Scientist: The surface this binder covers combines a helix, with exposed valine and phenylalanine side chains, and strands rich in arginine. It belongs to a tail terminator from Streptomycetaceae.

The target sequence, possibly one domain of the protein, is: MTEPYLMPDSERIVLEALRTVLPGVRCAVYLPTDWQLALRETGGLVIARRVGGTMKDKRYVDEGMFVVQTYAAARADASLLARRARAGLVRLTFEQWGNTDGYLSRFREATGPFMTTDPMTEAQTDSYRFSANYMIATRPR

The starting minibinder, 77 residues long, is: HHHHHEEREEAKAAMNVINKKAVGGGAAALSDADIEEIIKDVEFLESIKDDDDVKDDDAFWRVYSFGKVLIEEYRAQ

In silico complex, binder last:
Amino acid sequence: MTEPYLMPDSERIVLEALRTVLPGVRCAVYLPTDWQLALRETGGLVIARRVGGTMKDKRYVDEGMFVVQTYAAARADASLLARRARAGLVRLTFEQWGNTDGYLSRFREATGPFMTTDPMTEAQTDSYRFSANYMIATRPR
Amino acid sequence: HHHHHEEREEAKAAMNVINKKAVGGGAAALSDADIEEIIKDVEFLESIKDDDDVKDDDAFWRVYSFGKVLIEEYRAQ
């Protein structure tokens, strides 16, 4: 049973969008315990999660702030992955892509990708992270 | 104010140019002339992006953001 006023799970929509545009890359909400293996065996790792936002327009638009973090074994690869993630999200938003819950309606860059350190991976060589903040709006279908 | 009407018309024109170029599957299909036009249009859209009548406009932000991606991809070739 679903309530008629539930906004779509915007975090799930964004993760599925990232999986669509980044084949061969592992996309998740949290850094997995096997992150070192993931970096070696895939095209990289993307962590995306909603860190804020507001419902706008009386249940028609949900604008969320998303942190998107990209990891790779080489700095240039992590940077490229961050730029691919941004370009892919922008393209899918332009196409109003979505799932059964809802669709991407607006994309705005709050902070572009820049290199950061992650305490969980900081001690390891060959682990580089870029982080970006995006305002992403979703609408129900 | 007549200047706002002209800005809205110019914004529509800039967005139409970018929309037309979006169909081709990215920057690889763009000529040098195409990208020069897109740069001008994106610069204009950027100059008005914080105006009250566009800041929450889904179509504006979809097209503006996509135009920036096209430019970035073209420069990376």
């Amino acid at each position: 049973m679903t309530e008629p006023y539930l906004m779509p799970d915007s975090e799930r929509i964004v993760l599925e969008a990232l999986r669509t545009v980044l084949p061969g890359v592992r996309c998740a909400v949290y850094l997995p315990t096997d992150w070192q293996l993931a970096l070696r065996e895939t095209g990289g790792l993307v962590i995306a999660r909603r860190v804020g936002g507001t419902m706008k327009d009386k249940r028609y638009v949900d604008e969320g702030m998303f942190v998107v973090q990209t990891y790779a074994a080489a700095r240039a690869d992590a940077s490229l992955l961050a730029r691919r993630a941004r370009a892919g999200l922008v393209r899918l938003t332009f196409e109003q892509w979505g799932n059964t819950d809802g669709y991407l309606s607006r994309f705005r860059e709050a902070t572009g990708p820049f290199m950061t350190t992650d305490p969980m991976t900081e001690a390891q060589t060959d682990s580089y992270r870029f982080s970006a903040n995006y305002m992403i709006a979703t609408r129900p279908r | 104010h007549h200047h706002h009407h002209e800005e809205r018309e110019e914004a529509k024109a800039a967005m139409n140019v970018i929309n037309k170029k979006a169909v081709g599957g990215g920057a690889a299909a763009l000529s040098d002339a195409d990208i020069e036009e897109i740069i001008k249009d994106v610069e204009f859209l950027e100059s008005i992006k914080d105006d009250d009548d566009v800041k929450d406009d889904d179509a504006f932000w979809r097209v503006y953001s996509f135009g920036k991606v096209l430019i970035e991809e073209y420069r990376a070739q």

How do they meet?

Colleague: Mostly through the binder's third helix. Its Arg62, Ser65, Phe66 and Val69 lie against the target helix, while Asp58, Trp61 and the loop residue Asp56 meet the strands. All structures and binding effects here are computed estimates, with no experiment to confirm them. Each step mutates the parent sequence, meaning the best design so far.

Scientist: Take binder Gly26 to Arg and Trp61 to Gln. The loop glycine grazes target Arg91, and the tryptophan rests on target Arg106 and Arg108. What happens?

Colleague: Predicted affinity falls sharply, and the model cannot place the binder reliably. Losing a broad ring against the arginines could explain it, as could bringing positive charge near target Arg91.

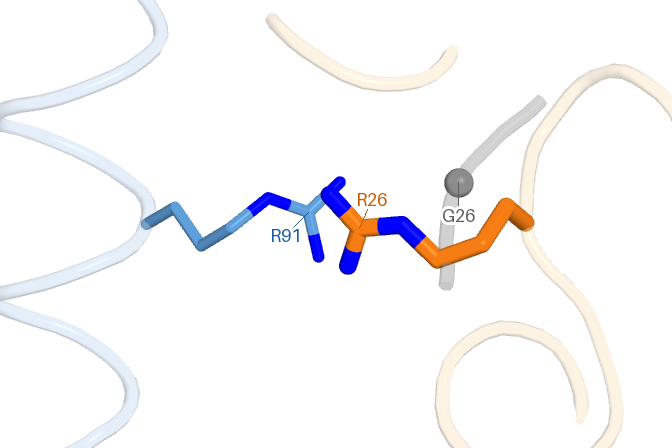
Gly26 to Arg is overlaid on the parent pose near target Arg91, with the old side chain gray, the new one orange and target residues blue. Only one of the repeated predictions is pictured each time, with dashes for its possible hydrogen bonds; only those that persist from model to model count as bonds in the text.

Scientist: What about Trp61 to Asp, Ser65 to Arg, Phe66 to Leu and Glu72 to Leu, all in the third helix? Ser65 touches target Val90 and hydrogen-bonds to the backbone of target Phe107. Phe66 covers target Val90, Arg91 and Phe94, and Glu72 pairs with target Arg86.

Colleague: That is a large predicted loss, with no dependable structure. Removing two aromatic rings probably strips away packing, though the four mutations cannot be separated.

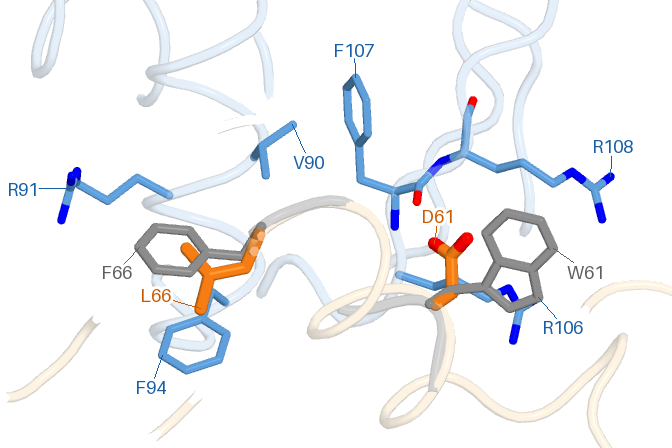
Phe66 to Leu and Trp61 to Asp are overlaid on the parent pose near target Val90, Phe94, Arg106 and Arg108.

Scientist: And Gly26 to Ser with Asp56 to His? Binder Asp56 forms a salt bridge with target Lys56 and a backbone hydrogen bond to target Arg106, but sits near the like charge of target Glu63.

Colleague: Predicted affinity is lower. Ser26 still only brushes target Arg91, and His56 keeps the backbone bond without the salt bridge. That attraction may matter more than the repulsion relieved.

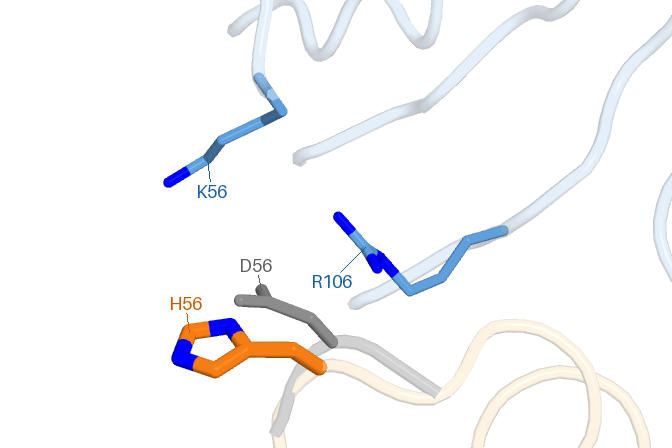
Asp56 to His appears with target Lys56 and Arg106.

Scientist: Suppose we change Asp57 to Gly and Asp58 to Asn. Asp57, in the loop, hardly reaches the target. Asp58 hydrogen-bonds to target Ser105 and bridges to target Arg106 and Arg139.

Colleague: The variant is far less likely to bind, by the model, and its placement is uncertain. Asparagine has aspartate's shape without its charge, which suggests the arginines need an acid, although glycine may also loosen the loop.

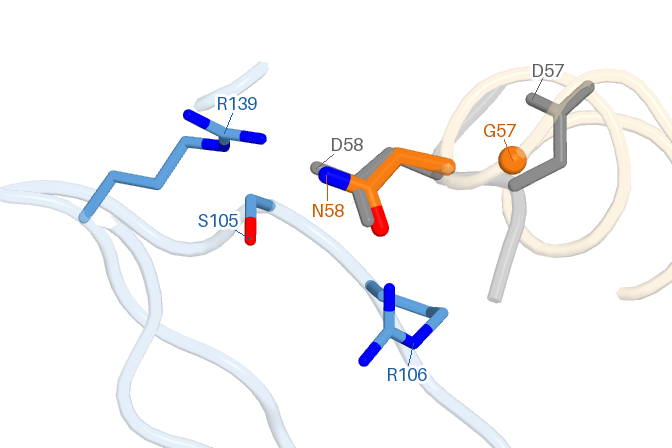
Asp58 to Asn and Asp57 to Gly are superposed on the parent pose beside target Ser105, Arg106 and Arg139.

Scientist: How about Lys55 to Pro and Ser65 to Tyr? The loop lysine has no lasting contact, while the serine sits by target Val90 and Phe107.

Colleague: Predicted affinity is much lower. Tyr65 reaches further, to target Arg108 and Glu109, trading the hydrogen bond to the Phe107 backbone for one to Glu109. Binder Asp56 swaps its backbone bond to target Arg106 for a salt bridge. The added contacts apparently cannot offset the lost bonds or a proline-constrained loop.

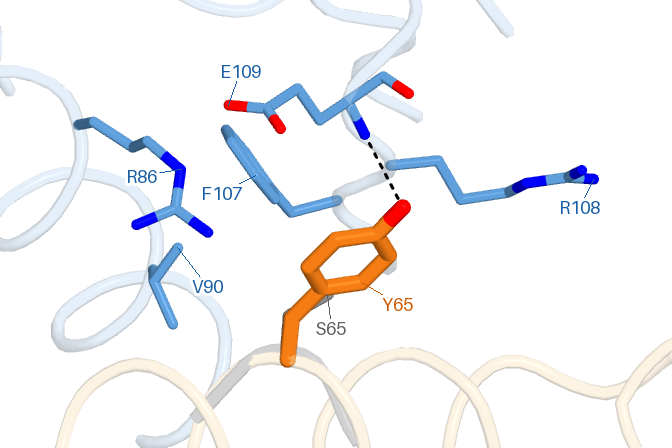
Ser65 to Tyr appears with target Val90, Phe107, Arg108 and Glu109.

Scientist: Consider Asp56 to Leu, Asp58 to Glu, Val63 to Leu and Glu72 to Asn. All three acids form salt bridges, and Val63, in the third helix, skims target Phe94.

Colleague: The predicted loss is large, leaving no trustworthy pose. Removing two acids and lengthening another plausibly spoils the match to this basic surface.

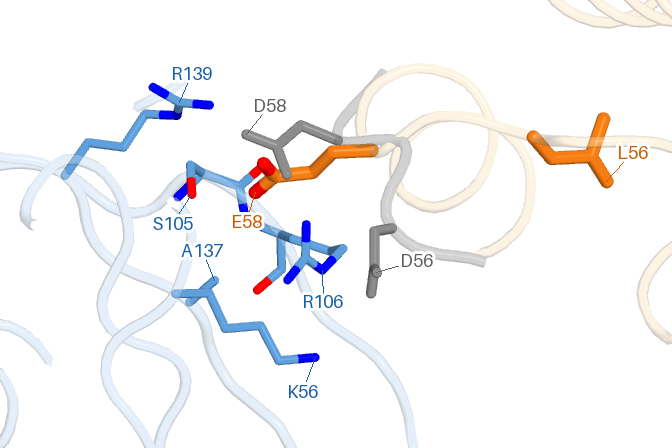
Asp58 to Glu and Asp56 to Leu are overlaid on the parent pose near target Lys56, Arg106 and Arg139.

Scientist: What about Lys55 to Glu and Ser65 to Asn? Again, the lysine has no steady partner and the serine bonds to target Phe107.

Colleague: Predicted affinity rises, and this becomes the parent sequence. Glu55 forms salt bridges with target Lys56 and Arg108, while Asn65 preserves the serine's contacts. Binder Asp56 adds a bridge to target Arg106, though binder Asn19 eases off target Phe94. Reversing a charge beside basic residues is the likeliest reason, but asparagine may contribute.

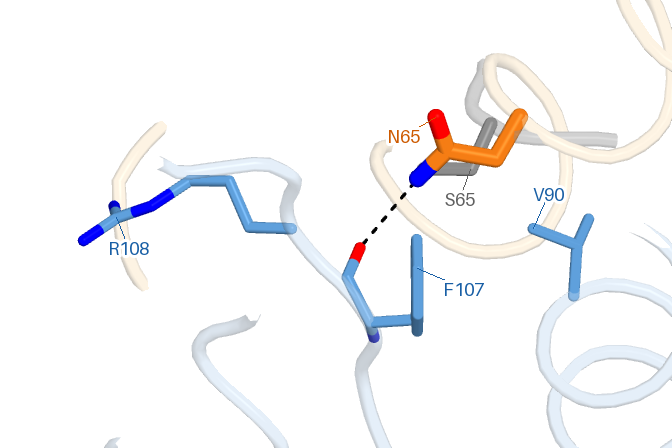
Ser65 to Asn appears with target Val90, Phe107 and Arg108.

Scientist: From there, take Val63 to Ile and Asn65 to Tyr. The valine skims target Phe94, and the asparagine holds the bond to target Phe107.

Colleague: This one is less likely to bind, by the model. Ile63 settles against target Phe94, but Tyr65 again moves its hydrogen bond to target Glu109, and binder Asp56 again loses its backbone bond. The repetition suggests tyrosine is too bulky here.

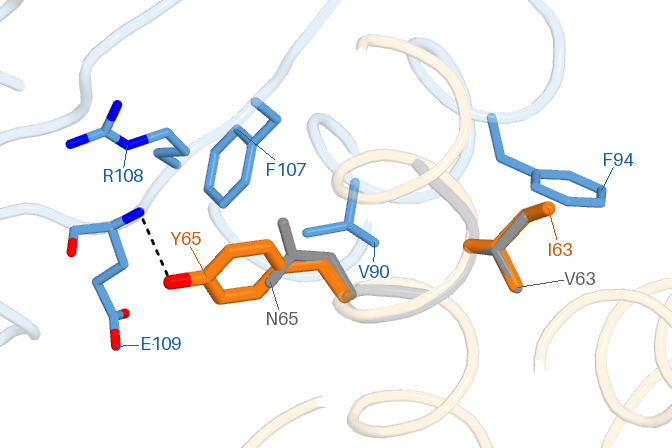
Asn65 to Tyr and Val63 to Ile are shown with target Val90, Phe94, Phe107 and Glu109.

Scientist: And Asp56 to Gln with Arg62 to Val? Asp56 now bridges to target Lys56 and Arg106. Arg62 lies along target Thr93, Phe94 and Gln96 and bonds to the backbone of target Ser105.

Colleague: Predicted affinity falls steeply, and no convincing complex emerges. Valine is presumably too short to span helix and strand, and glutamine gives up a negative charge.

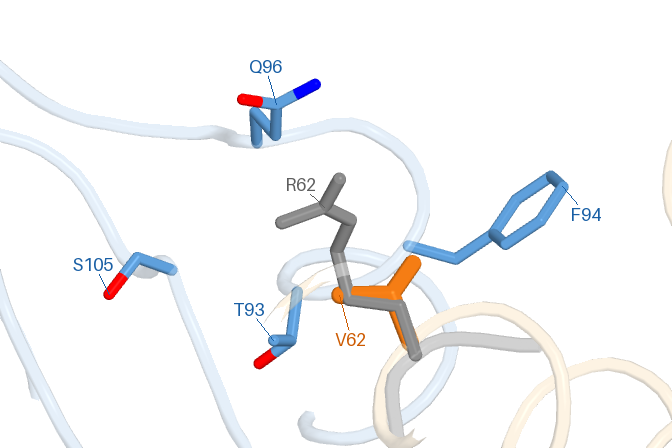
Arg62 to Val is superposed on the parent pose among target Thr93, Phe94, Gln96 and Ser105.

Scientist: What of Asn19 to Arg and Asp58 to Pro? Asn19, in the first helix, just brushes target Phe94, while Asp58 engages target Ser105, Arg106 and Arg139.

Colleague: They bring a large predicted loss and an unreliable pose. Proline cannot supply the aspartate's salt bridges, which seems sufficient reason, though Arg19 may share the blame.

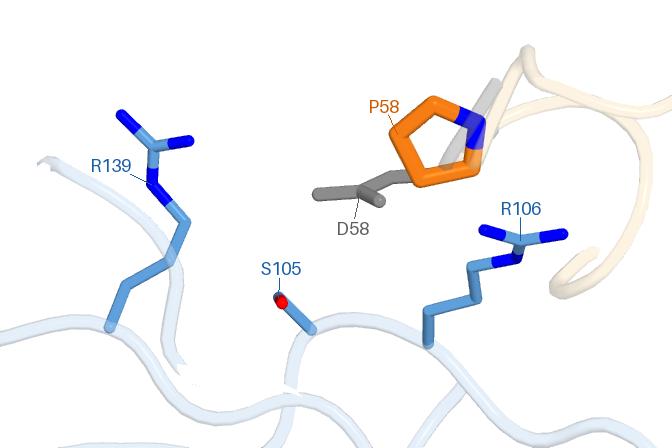
Asp58 to Pro appears with target Ser105, Arg106 and Arg139.

Scientist: Another step combines Ala22 to Arg, Asp57 to Ile, Asp58 to Asn and Phe66 to Tyr. Ala22 and Phe66 both touch target Phe94, and the aspartates lie by target Arg106.

Colleague: Predicted affinity is far lower, and the contacts are too uncertain to read. Neutralizing Asp58 is again a suspect, among several.

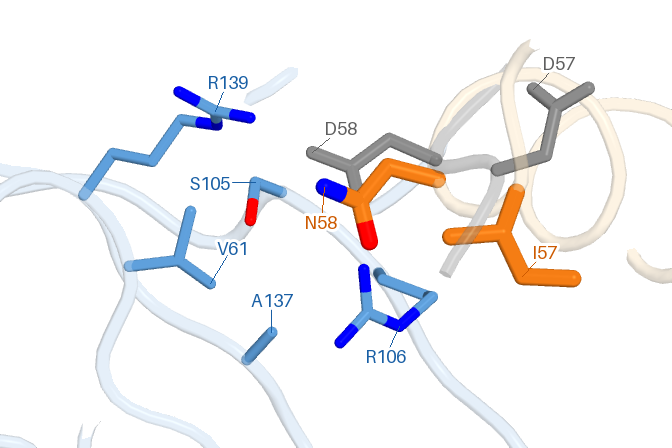
Asp58 to Asn and Asp57 to Ile are overlaid on the parent pose near target Ser105, Arg106 and Arg139.

Scientist: How do Glu55 to Met and Phe66 to Tyr fare? The glutamate pairs with target Lys56 and Arg108, and the ring covers target Val90, Arg91 and Phe94.

Colleague: By the model, the variant is much less likely to bind. Met55 loses both salt bridges, and Tyr66 loses contact with target Val90. Its hydroxyl may fit this nonpolar spot poorly, but the missing charge could matter as much.

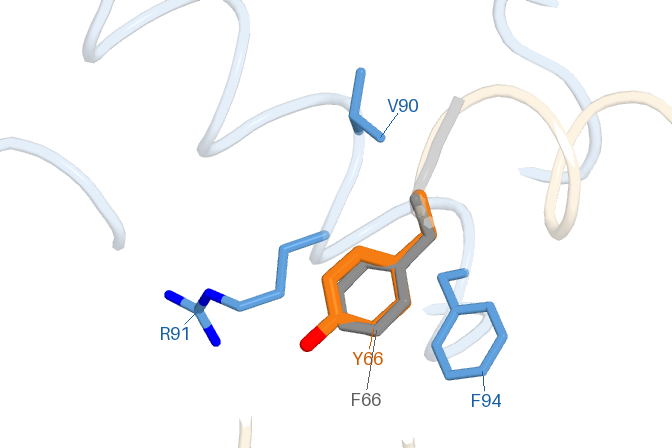
Phe66 to Tyr is shown against target Val90, Arg91 and Phe94.

Scientist: Take Glu55 to Leu, Asp58 to Asn, Phe66 to Leu and Glu72 to Thr, replacing that same ring and three salt-bridging acids.

Colleague: Predicted affinity falls a long way, with no credible placement. Charge pairing and nonpolar packing probably both suffer.

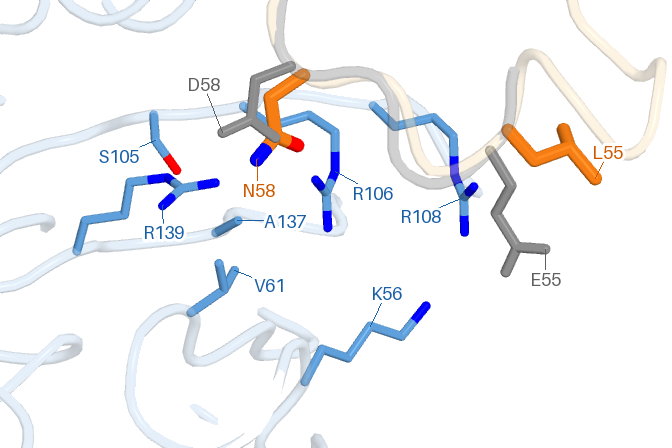
Asp58 to Asn and Glu55 to Leu are superposed on the parent pose near target Lys56, Arg106, Arg108 and Arg139.

Scientist: What about Glu10 to Lys and Ile18 to Leu in the first helix, with Asp34 to Glu and Leu45 to Phe in the second? None steadily touches the target.

Colleague: That gives a predicted gain, and all four enter the parent sequence. The new residues make no lasting target contact either, but binder Asn19, Lys20 and Val23 now gather on target Phe94 in place of Ala22. Binder Asp56 loses its backbone bond. Repacking within the binder may shift the first helix, though the contacts do not reveal which mutation is responsible.

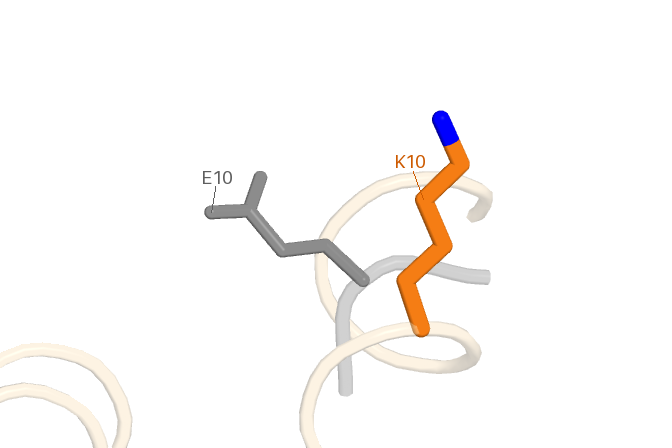
Glu10 to Lys is shown with the old binder laid onto the new pose and no target residue near enough to draw.

Scientist: Then Asp58 to Gly and Arg62 to Tyr? Both hydrogen-bond to target Ser105, with Asp58 also holding two arginines and Arg62 lying along the target helix.

Colleague: Predicted affinity is much lower, and the pose is unresolved. Glycine removes the charge and may destabilize the helix, while tyrosine probably cannot mimic arginine's flexible reach.

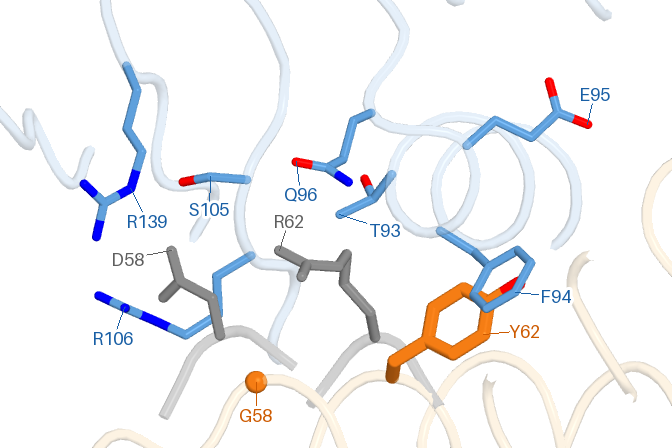
Arg62 to Tyr and Asp58 to Gly are overlaid on the parent pose near target Phe94, Ser105, Arg106 and Arg139.

Scientist: And Glu55 to Asp with Asp56 to Trp? Both acids currently pair with target Lys56, and Asp56 also with target Arg106.

Colleague: The predicted loss is large. Neither replacement keeps a stable contact. Aspartate retains the charge at binder position 55, so reach may matter too, unless the neighboring tryptophan simply displaces the loop.

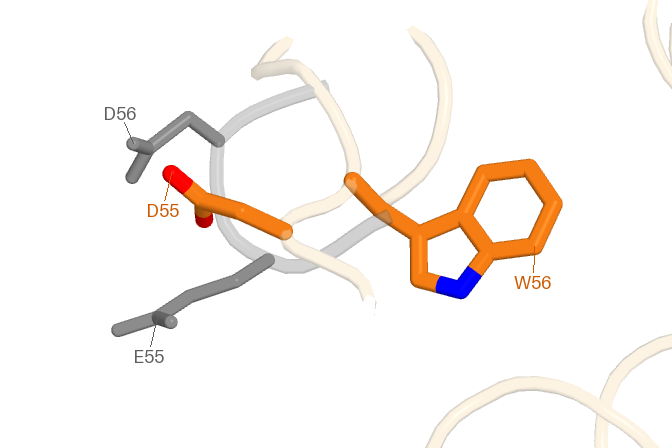
Asp56 to Trp and Glu55 to Asp are shown with the old binder laid onto the new pose and no target residue within drawing range.

Scientist: Consider Val23 to Leu, Glu55 to His, Asp56 to Tyr and Asp58 to Glu. Val23 touches target Phe94 and Glu95 and makes a backbone hydrogen bond to target Arg91. The acids hold the basic strands.

Colleague: Predicted affinity falls heavily. Leu23 keeps the packing without the bond, His55 and Tyr56 disengage, and binder Trp61 leaves target Arg108. Glu58 still bridges to target Arg139, but no longer to Arg106. The depleted salt-bridge network is the likely cause.

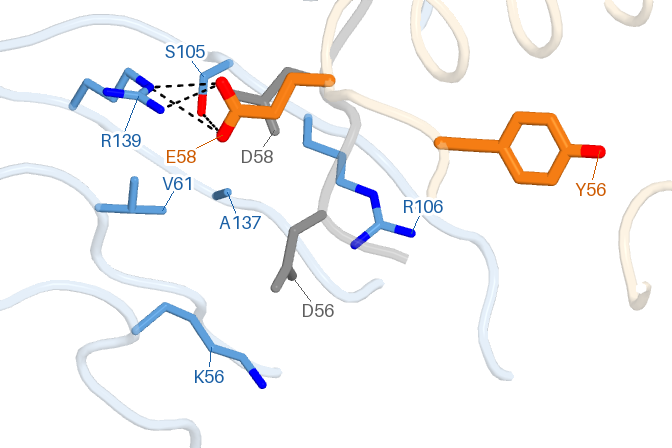
Asp58 to Glu and Asp56 to Tyr appear with target Lys56, Ser105, Arg106 and Arg139.

Scientist: What about Val54 to Thr and Glu55 to Lys? The loop valine has no regular target contact, and the glutamate pairs with target Lys56.

Colleague: Predicted affinity is lower. Thr54 stays unengaged, and Lys55 loses the bridge and merely grazes target Arg108. Binder Asp56 trades its bridge to target Arg106 for a backbone bond. This fits a preference for glutamate at 55, although the mutation is not isolated.

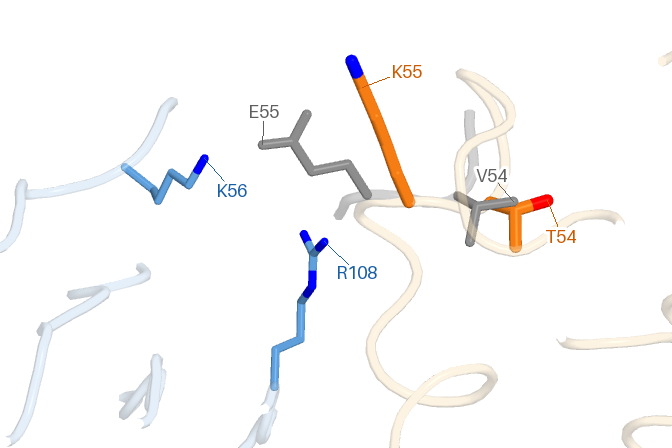
Glu55 to Lys and Val54 to Thr appear with target Lys56 and Arg108.

Scientist: Which design comes out best overall?

Colleague: The one carrying Lys55 to Glu and Ser65 to Asn, plus Glu10 to Lys, Ile18 to Leu, Asp34 to Glu and Leu45 to Phe. Its predicted affinity is far higher than the starting design's, and its interface is modeled with confidence.

Its sequence is: HHHHHEEREKAKAAMNVLNKKAVGGGAAALSDAEIEEIIKDVEFFESIKDDDDVEDDDAFWRVYNFGKVLIEEYRAQ

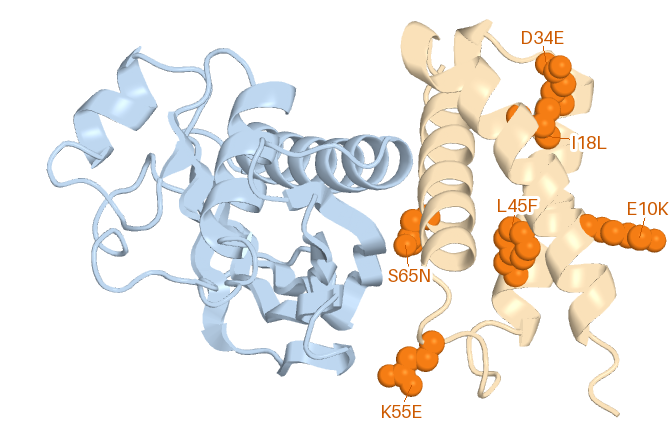
The whole final complex shows the target in pale blue and the binder in pale orange, with side chains that differ from the start as orange spheres.

Scientist: So what does this target want from a binder?

Colleague: The predictions favor an acidic cluster facing the strands: binder Glu55 and Asp56 for target Lys56 and Arg106, and Asp58 for target Ser105, Arg106 and Arg139. Every variant replacing Asp58, even with glutamate, shows a large predicted loss.

Along the third helix, they favor Trp61 against the target's arginines, Arg62 spanning helix and strand, and a compact polar residue at 65 bonding to the backbone of target Phe107. Nonpolar Val63, Phe66 and Val69 cover the target helix around Val90 and Phe94, helped by binder Asn19, Lys20 and Val23, whose placement may depend on residues outside the interface.

They disfavor neutralizing or reversing the cluster's charges, putting tyrosine at 65, and replacing Trp61, Arg62 or Phe66 with the alternatives tried. Because the mutations always come in groups, each single-position preference remains an inference.